# Mutating a nanobody against YoeB

The target is the putative mRNA interferase YoeB from Fusobacterium.

Target sequence: MKDGILWHPKAWNEYSKWIIDRNIAIAKKIVELTKDISKNGLLTGLGKPERLKHYKKAIYSRRITDEHRLVYDVFDDTVRILSCEGHYKDKNFDEY

Starting nanobody, numbered sequentially along the chain: QVQLAESGGGLVQAGGSLRLSCAASGRTSSLDVLGWFRQAPGKERDFVAGISLLYGETYYADSVKGRFTITRDNYKNTLYLQMDSLKPEDTAVYYCKGITIGPGGFSLKEVWGQGTLVTVSS

A model of the two together, with the target as the first chain:
Amino acid sequence: MKDGILWHPKAWNEYSKWIIDRNIAIAKKIVELTKDISKNGLLTGLGKPERLKHYKKAIYSRRITDEHRLVYDVFDDTVRILSCEGHYKDKNFDEY
Amino acid sequence: QVQLAESGGGLVQAGGSLRLSCAASGRTSSLDVLGWFRQAPGKERDFVAGISLLYGETYYADSVKGRFTITRDNYKNTLYLQMDSLKPEDTAVYYCKGITIGPGGFSLKEVWGQGTLVTVSS
């Protein structure tokens, strides 16, 4: 595992859909943000990173677009992408 | 390196069916996403259907949903597109596309087949 990024299965399916649907701008932005998390950490850098206040566990978000968020946490000292399609307000990450 | 080869195109009457095949060869275990695109004369190449190989989730363009079915034979390393209820507007060159996603999601490599022509007569 190079660069230490994990993907939840739901997030991987969302990412695969962006890639195959030819929404190159969204797919490129997701790549840019994941690289930035690795380089700059959880709350510093691109996409207006924030911690989601609704959850006891540490869950973070960065903006892909107005409609879509990259949502991530830390699992076993590794950044894990939880979602890259839709807004975190419409999801329950306690079920992940 | 991955190579993709489409087959199964041809002439069919409206309302008919065709099944396209995309045979993958080479380092096929490196593929993460496979899909079908089509290009009508004078138009841009448009997405038709795709499949995530790790989890098997399928995706369809609205224009083909309910009429086309994407499937995969892992043993034969072959992607299929079953096209039913064909319409003249489905006339196009159909391309298979493969995508390899590098570690951590940081790189994308695309490969295309040569295409197979589908003509739907009215």

All structures and mutation effects described here come from computer predictions, and none was measured.

Trial 1. V33->T, in CDR1, was predicted to impair binding. Threonine keeps valine's branched shape but trades a methyl group for a hydroxyl. Neither the starting nanobody nor the variant could be placed reliably on the target, so no contacts explain the drop. The starting design remained the incumbent, the best so far.

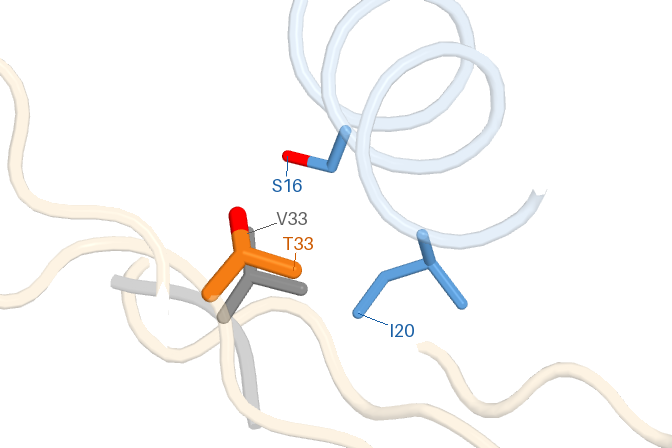
V33->T near target S16 and I20, with the old side chain in gray, the new one in orange and target residues in blue. These views use one predicted model apiece and draw its polar contacts as dashes; the description keeps to bonds found in a majority of the models.

Trial 2. S52->I, in CDR2, left predicted affinity about the same. Replacing a small polar side chain with a larger hydrophobic one did nothing to resolve where the nanobody sat, and the serine stayed.

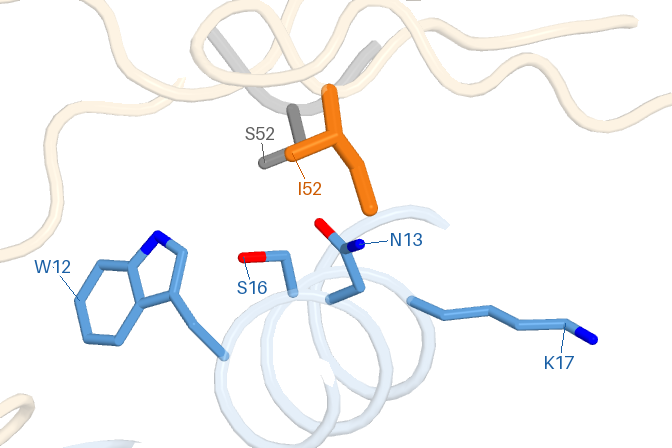
S52->I with target W12, N13, S16 and K17.

Trial 3. With S52->N, the nanobody was predicted to bind better. It now had a well-defined pose, in which N52 lay against S16, on a target helix, and formed a hydrogen bond with it. Asparagine reaches farther than serine and, unlike isoleucine, can donate and accept hydrogen bonds, which may explain why it suited this polar spot. The variant became the incumbent.

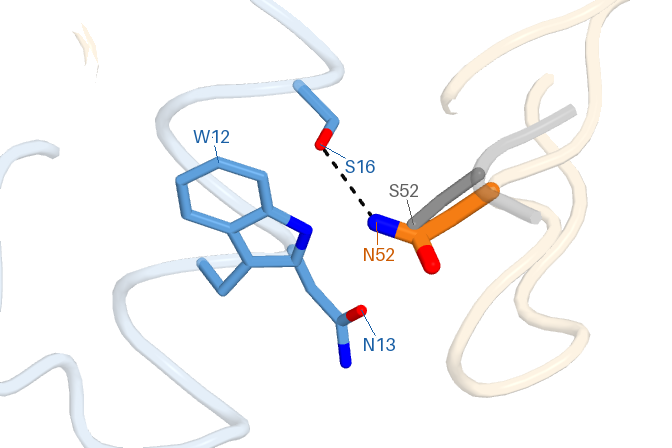
S52->N with target W12, N13 and S16.

Trial 4. I99->Y, in CDR3, sharply decreased predicted affinity. The isoleucine had rested against target I19 and I20, a hydrophobic pair on the helical surface. With tyrosine, the nanobody no longer had a dependable placement. A large ring with a polar tip was probably a poor substitute for a compact hydrocarbon here, and I99 was kept.

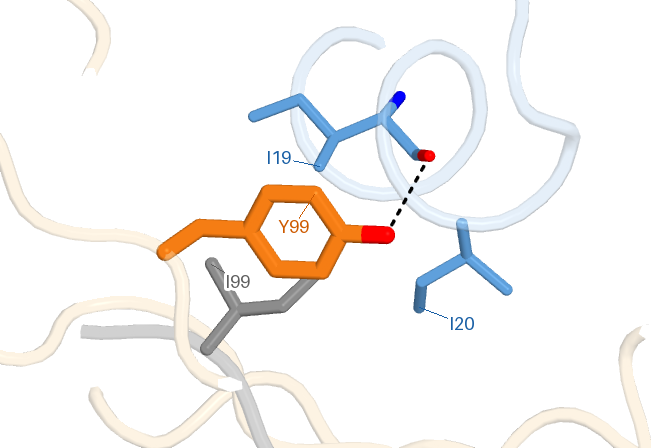
I99->Y beside target I19 and I20.

Trial 5. G35->T, in CDR1, was predicted to weaken binding. The glycine had only grazed target I20, and the threonine variant's pose was uncertain. A glycine with little contact can still matter by leaving room, so the added side chain may have crowded I20 or neighboring nanobody residues. G35 stayed.

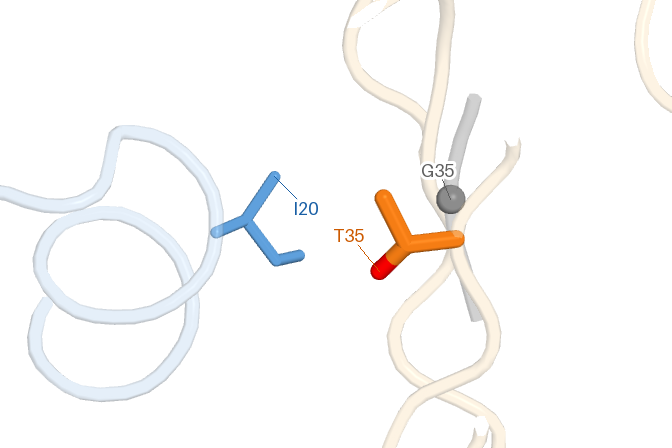
G35->T near target I20.

Trial 6. The F106->Y variant, altered in CDR3, was predicted to bind worse. The phenylalanine had touched target D3, V31, T34 and K35, and adding a single hydroxyl left the complex without a clear arrangement. That hydroxyl may have lacked space or a hydrogen-bonding partner. The incumbent was unchanged.

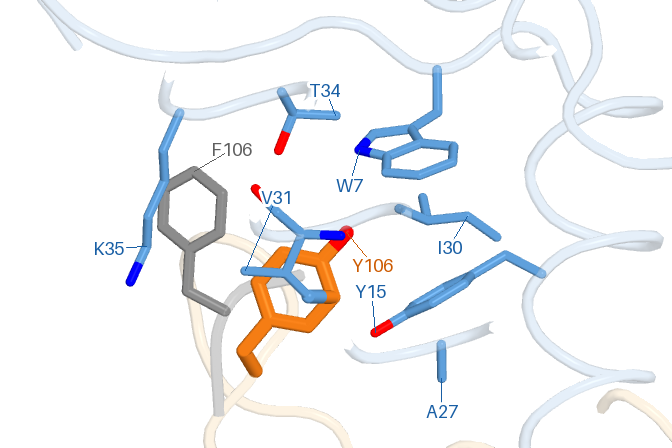
F106->Y with target W7, Y15, A27, I30, V31, T34 and K35.

Trial 7. F106->P also lowered predicted affinity. Proline lacks the broad ring that had spanned target V31, T34 and K35, and it restricts the loop's backbone. Again no reliable pose emerged. Together with the tyrosine result, this suggested that the site favors a large, wholly nonpolar side chain, and F106 was retained.

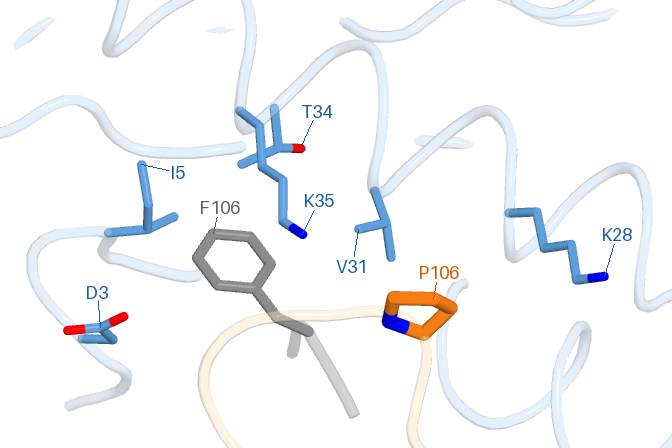
F106->P laid onto the earlier design's pose, with target D3, I5, K28, V31, T34 and K35.

Trial 8. I101->P, in CDR3, was predicted to impair binding. The isoleucine had leaned on target W12 and I19 while its backbone hydrogen-bonded to target K2. The proline variant could not be positioned with confidence. Proline has less reach and no backbone NH, so it could have disturbed both the hydrophobic contact and the loop's shape. I101 remained.

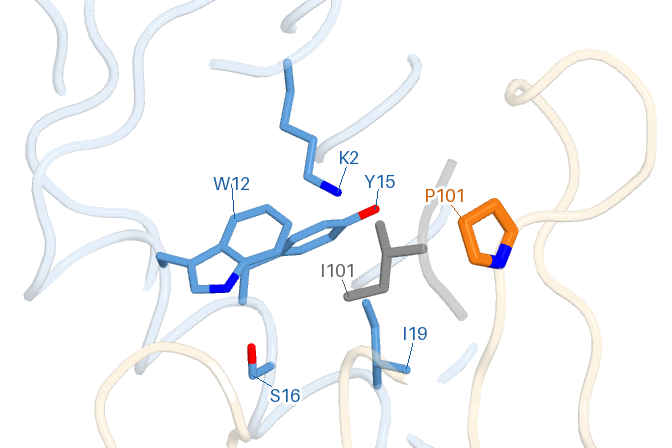
I101->P laid onto the earlier design's pose, with target K2, W12, Y15, S16 and I19.

Trial 9. Predicted affinity decreased with I99->N. Asparagine is near isoleucine in size, but it put a polar amide where hydrocarbon had met target I19 and I20, and the pose became unclear. With tyrosine also disfavored, the position seemed to need a side chain both compact and nonpolar. The incumbent kept its isoleucine.

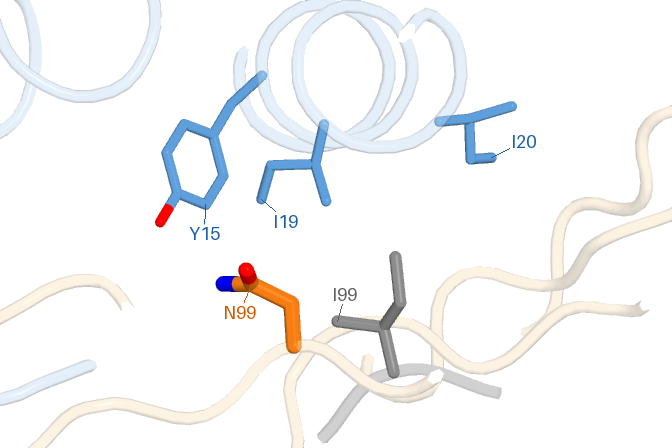
I99->N with target Y15, I19 and I20.

Trial 10. L108->Y, in CDR3, was predicted to improve binding. Leucine had reached only target I19, whereas tyrosine kept that contact and extended to A27. Elsewhere, nanobody V33 met target S16, I101 met target Y15, and the G104 backbone gained a hydrogen bond to target W7, although F106 lost touch with target V31. The larger ring probably covered more hydrophobic surface and helped seat the loop. The new incumbent carried S52->N + L108->Y.

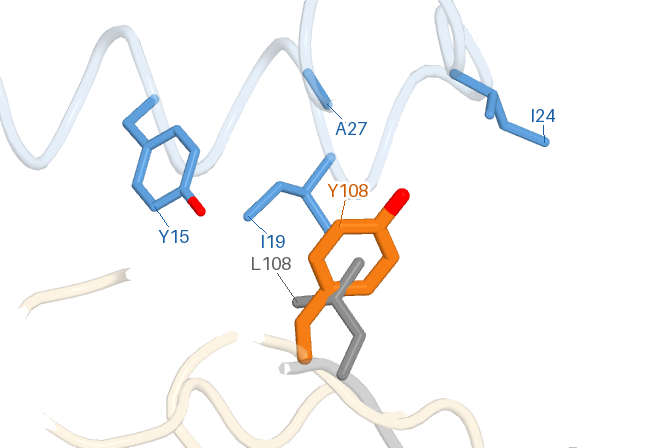
L108->Y with target Y15, I19, I24 and A27.

Trial 11. With Y55->T, in CDR2, the nanobody was predicted to bind worse. The tyrosine had covered target P9, W12 and N13. Threonine touched only N13, with which it formed a hydrogen bond, and nanobody N52 lost its close fit against target S16. The new bond apparently could not repay the lost contact with the proline and tryptophan rings, so Y55 stayed.

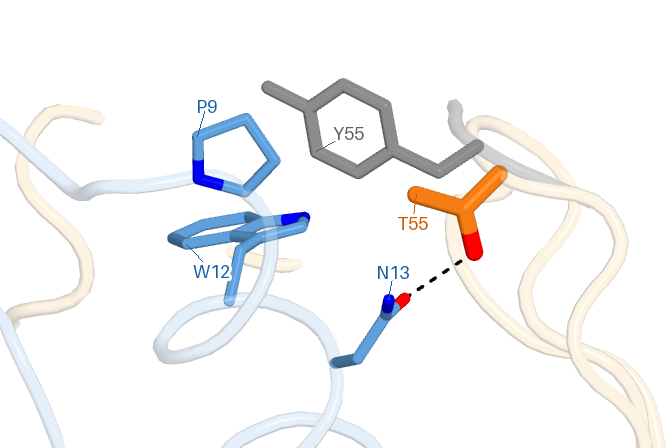
Y55->T beside target P9, W12 and N13.

Trial 12. Y59->K, in CDR2, caused a large fall in predicted affinity. The tyrosine had done two jobs, hydrogen-bonding to the backbone of target N13 and lying against target K17 and I20. With lysine, the pose was no longer trustworthy. Losing the ring and bringing a positive charge near K17 could both have contributed. The mutation was discarded.

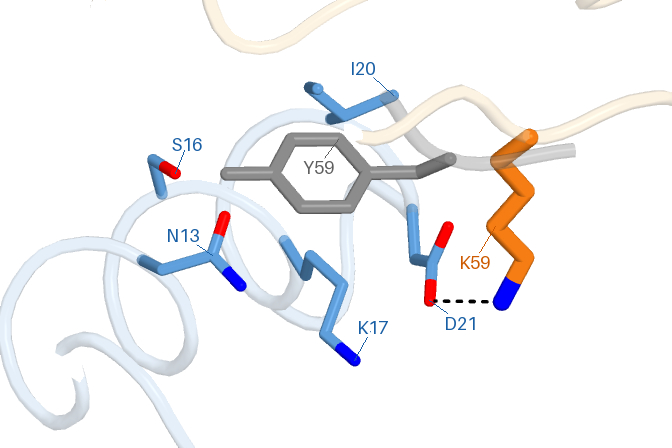
Y59->K with target N13, S16, K17, I20 and D21.

Trial 13. The G104->Y variant, altered in CDR3, was predicted to bind far better. Glycine had offered only a backbone hydrogen bond to target W7. Tyrosine preserved it and added contacts with G4 and I5, in a loop near the target's N terminus, while nanobody I101 lost contact with target Y15. The ring seems to have covered surface that glycine left unused. The incumbent now carried S52->N + L108->Y + G104->Y.

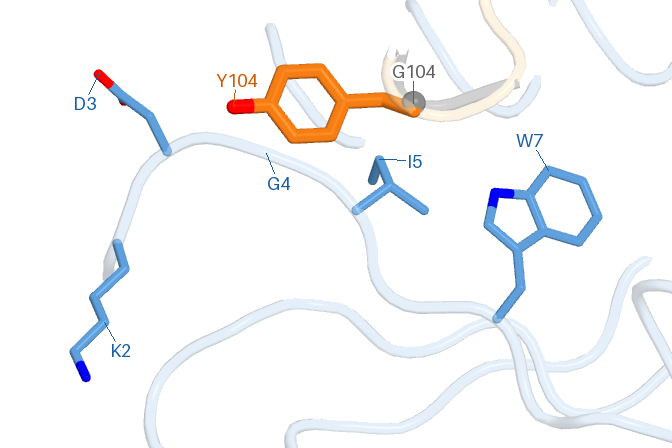
G104->Y with target K2, D3, G4, I5 and W7.

Trial 14. V33->L decreased predicted affinity. Valine had touched target S16 and I20, and leucine reached I19 as well. However, nanobody K97 lost contact with target I20, and N52 gave up its fit against target S16 while gaining a hydrogen bond to N13. The longer side chain may have displaced its neighbors. Given the earlier threonine result, a small nonpolar residue looked best suited, and V33 was kept.

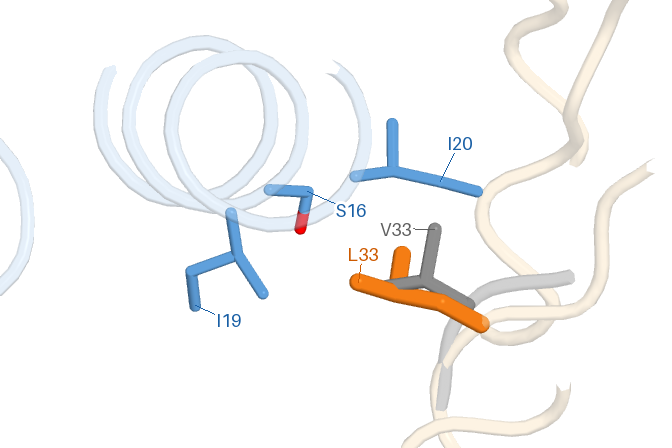
V33->L beside target S16, I19 and I20.

Trial 15. P103->F, in CDR3, was predicted to impair binding severely. The proline had no consistent target contact, whereas phenylalanine touched target W7, Y15, I30, V31 and T34 and made a backbone hydrogen bond to D3. But the whole pose shifted. Nanobody D32 gained a salt bridge to target K2, and Y59 and I101 picked up contacts with target N13 and S16, respectively. Meanwhile V33 left target S16, and framework residues F37 and R45 lost their hold on target R22. Proline may have been shaping the loop in a way the wider interface needed, and it stayed.

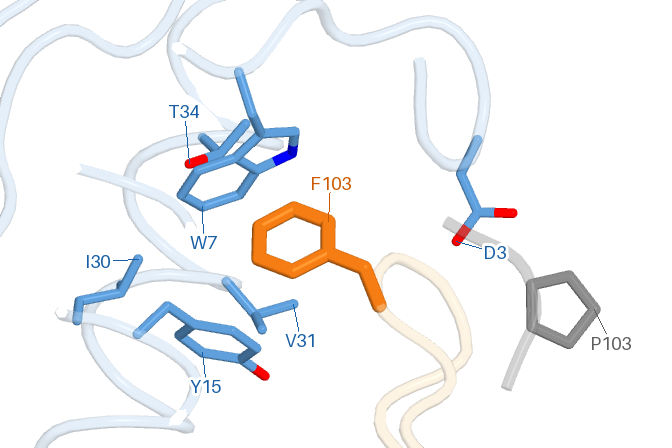
P103->F, with the old nanobody laid onto the new pose and target D3, W7, Y15, I30, V31 and T34 drawn.

Trial 16. Predicted affinity dropped steeply with Y104->T. Threonine only brushed target W7, without the backbone hydrogen bond or the tyrosine's contacts with G4 and I5. Nanobody F106 traded target I5 for V31, R45 lost its backbone hydrogen bond to target R22, and N52 fitted less closely against target S16. Since glycine and threonine both fell well short of tyrosine, the large ring probably mattered. Y104 was retained.

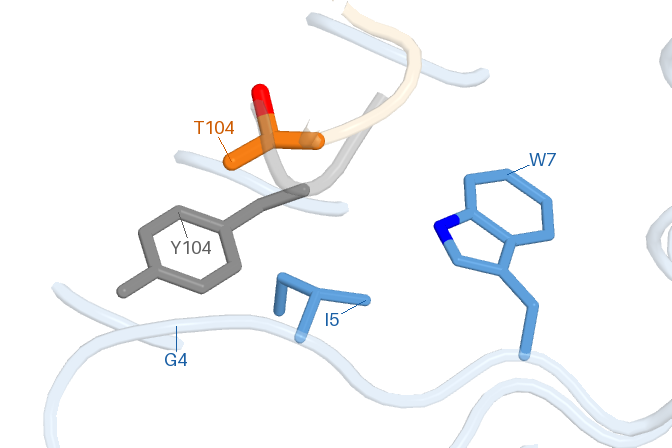
Y104->T beside target G4, I5 and W7.

Trial 17. E57->Y, in CDR2, made little difference to predicted binding. Glutamate had touched target N13 and hydrogen-bonded to it, and tyrosine kept the contact without the bond. Either that bond contributed little or the ring made up for it. With no gain, E57 stayed.

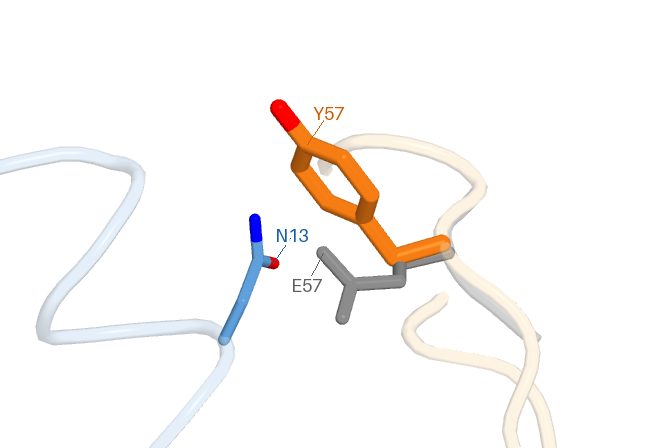
E57->Y next to target N13.

Trial 18. The I101->F variant was predicted to bind about as well as the incumbent. Phenylalanine kept the contacts with target W12 and I19 and added Y15, and nanobody F106 regained target V31. In exchange, V33 and N52 lost close contact with target S16, and Y108 with target A27. The gains and losses apparently canceled. The position seemed to tolerate a larger hydrophobic residue, though it had not tolerated proline, and I101 remained.

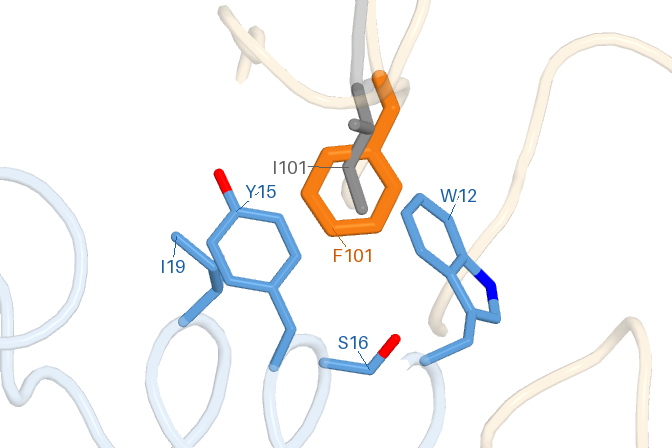
I101->F with target W12, Y15, S16 and I19.

The best design overall carried S52->N + G104->Y + L108->Y. It was predicted to bind far better than the starting nanobody, with a confidently modelled interface.

Final sequence: QVQLAESGGGLVQAGGSLRLSCAASGRTSSLDVLGWFRQAPGKERDFVAGINLLYGETYYADSVKGRFTITRDNYKNTLYLQMDSLKPEDTAVYYCKGITIGPYGFSYKEVWGQGTLVTVSS

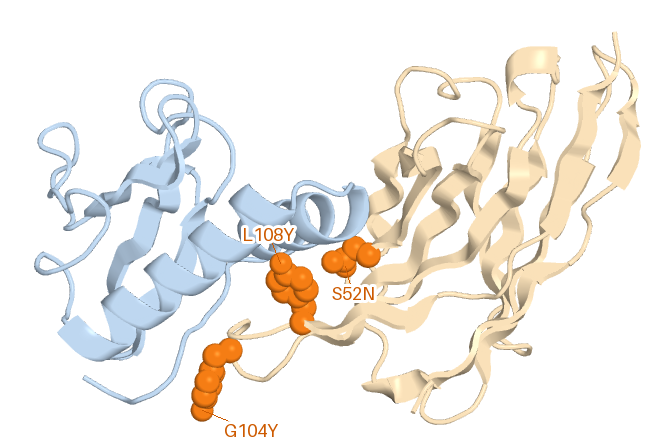
The whole final complex, with the target in pale blue, the nanobody in pale orange and the side chains that differ from the start as orange spheres.

The predictions favor a binder that covers the target's hydrophobic I19 and I20 with compact nonpolar side chains, such as V33 and I99, and leaves room with G35. Nanobody I101, or a phenylalanine in its place, extends that cover to target W12. The framework joins in, with F37 and F47 against target I20, and D46 and the R45 backbone forming a salt bridge and a hydrogen bond with target R22. The roles of these framework residues rest on the modelled structure, since none was mutated.

Around that center, the predictions favor aromatic rings. In CDR3, Y104 covers target G4 and I5 while its backbone bonds to W7, F106 meets target I5, T34 and K35, and Y108 spans target I19, A27 and V31. In CDR2, Y55 lies across target P9, W12 and N13, and Y59 lies against target K17 and I20 while bonding to the N13 backbone. Target S16 is best served by a polar partner such as N52, whereas position 57 accepts glutamate or tyrosine.

The predictions disfavor polar substitutions at nanobody positions 33, 99 and 106, extra bulk at 33, 35 and 99, proline at 101 or 106, and giving up the rings at 55, 59 or 104. They also favor leaving P103 in place. Extra contacts at one position were no guarantee of higher predicted affinity, and they paid off when the rest of the interface stayed largely intact.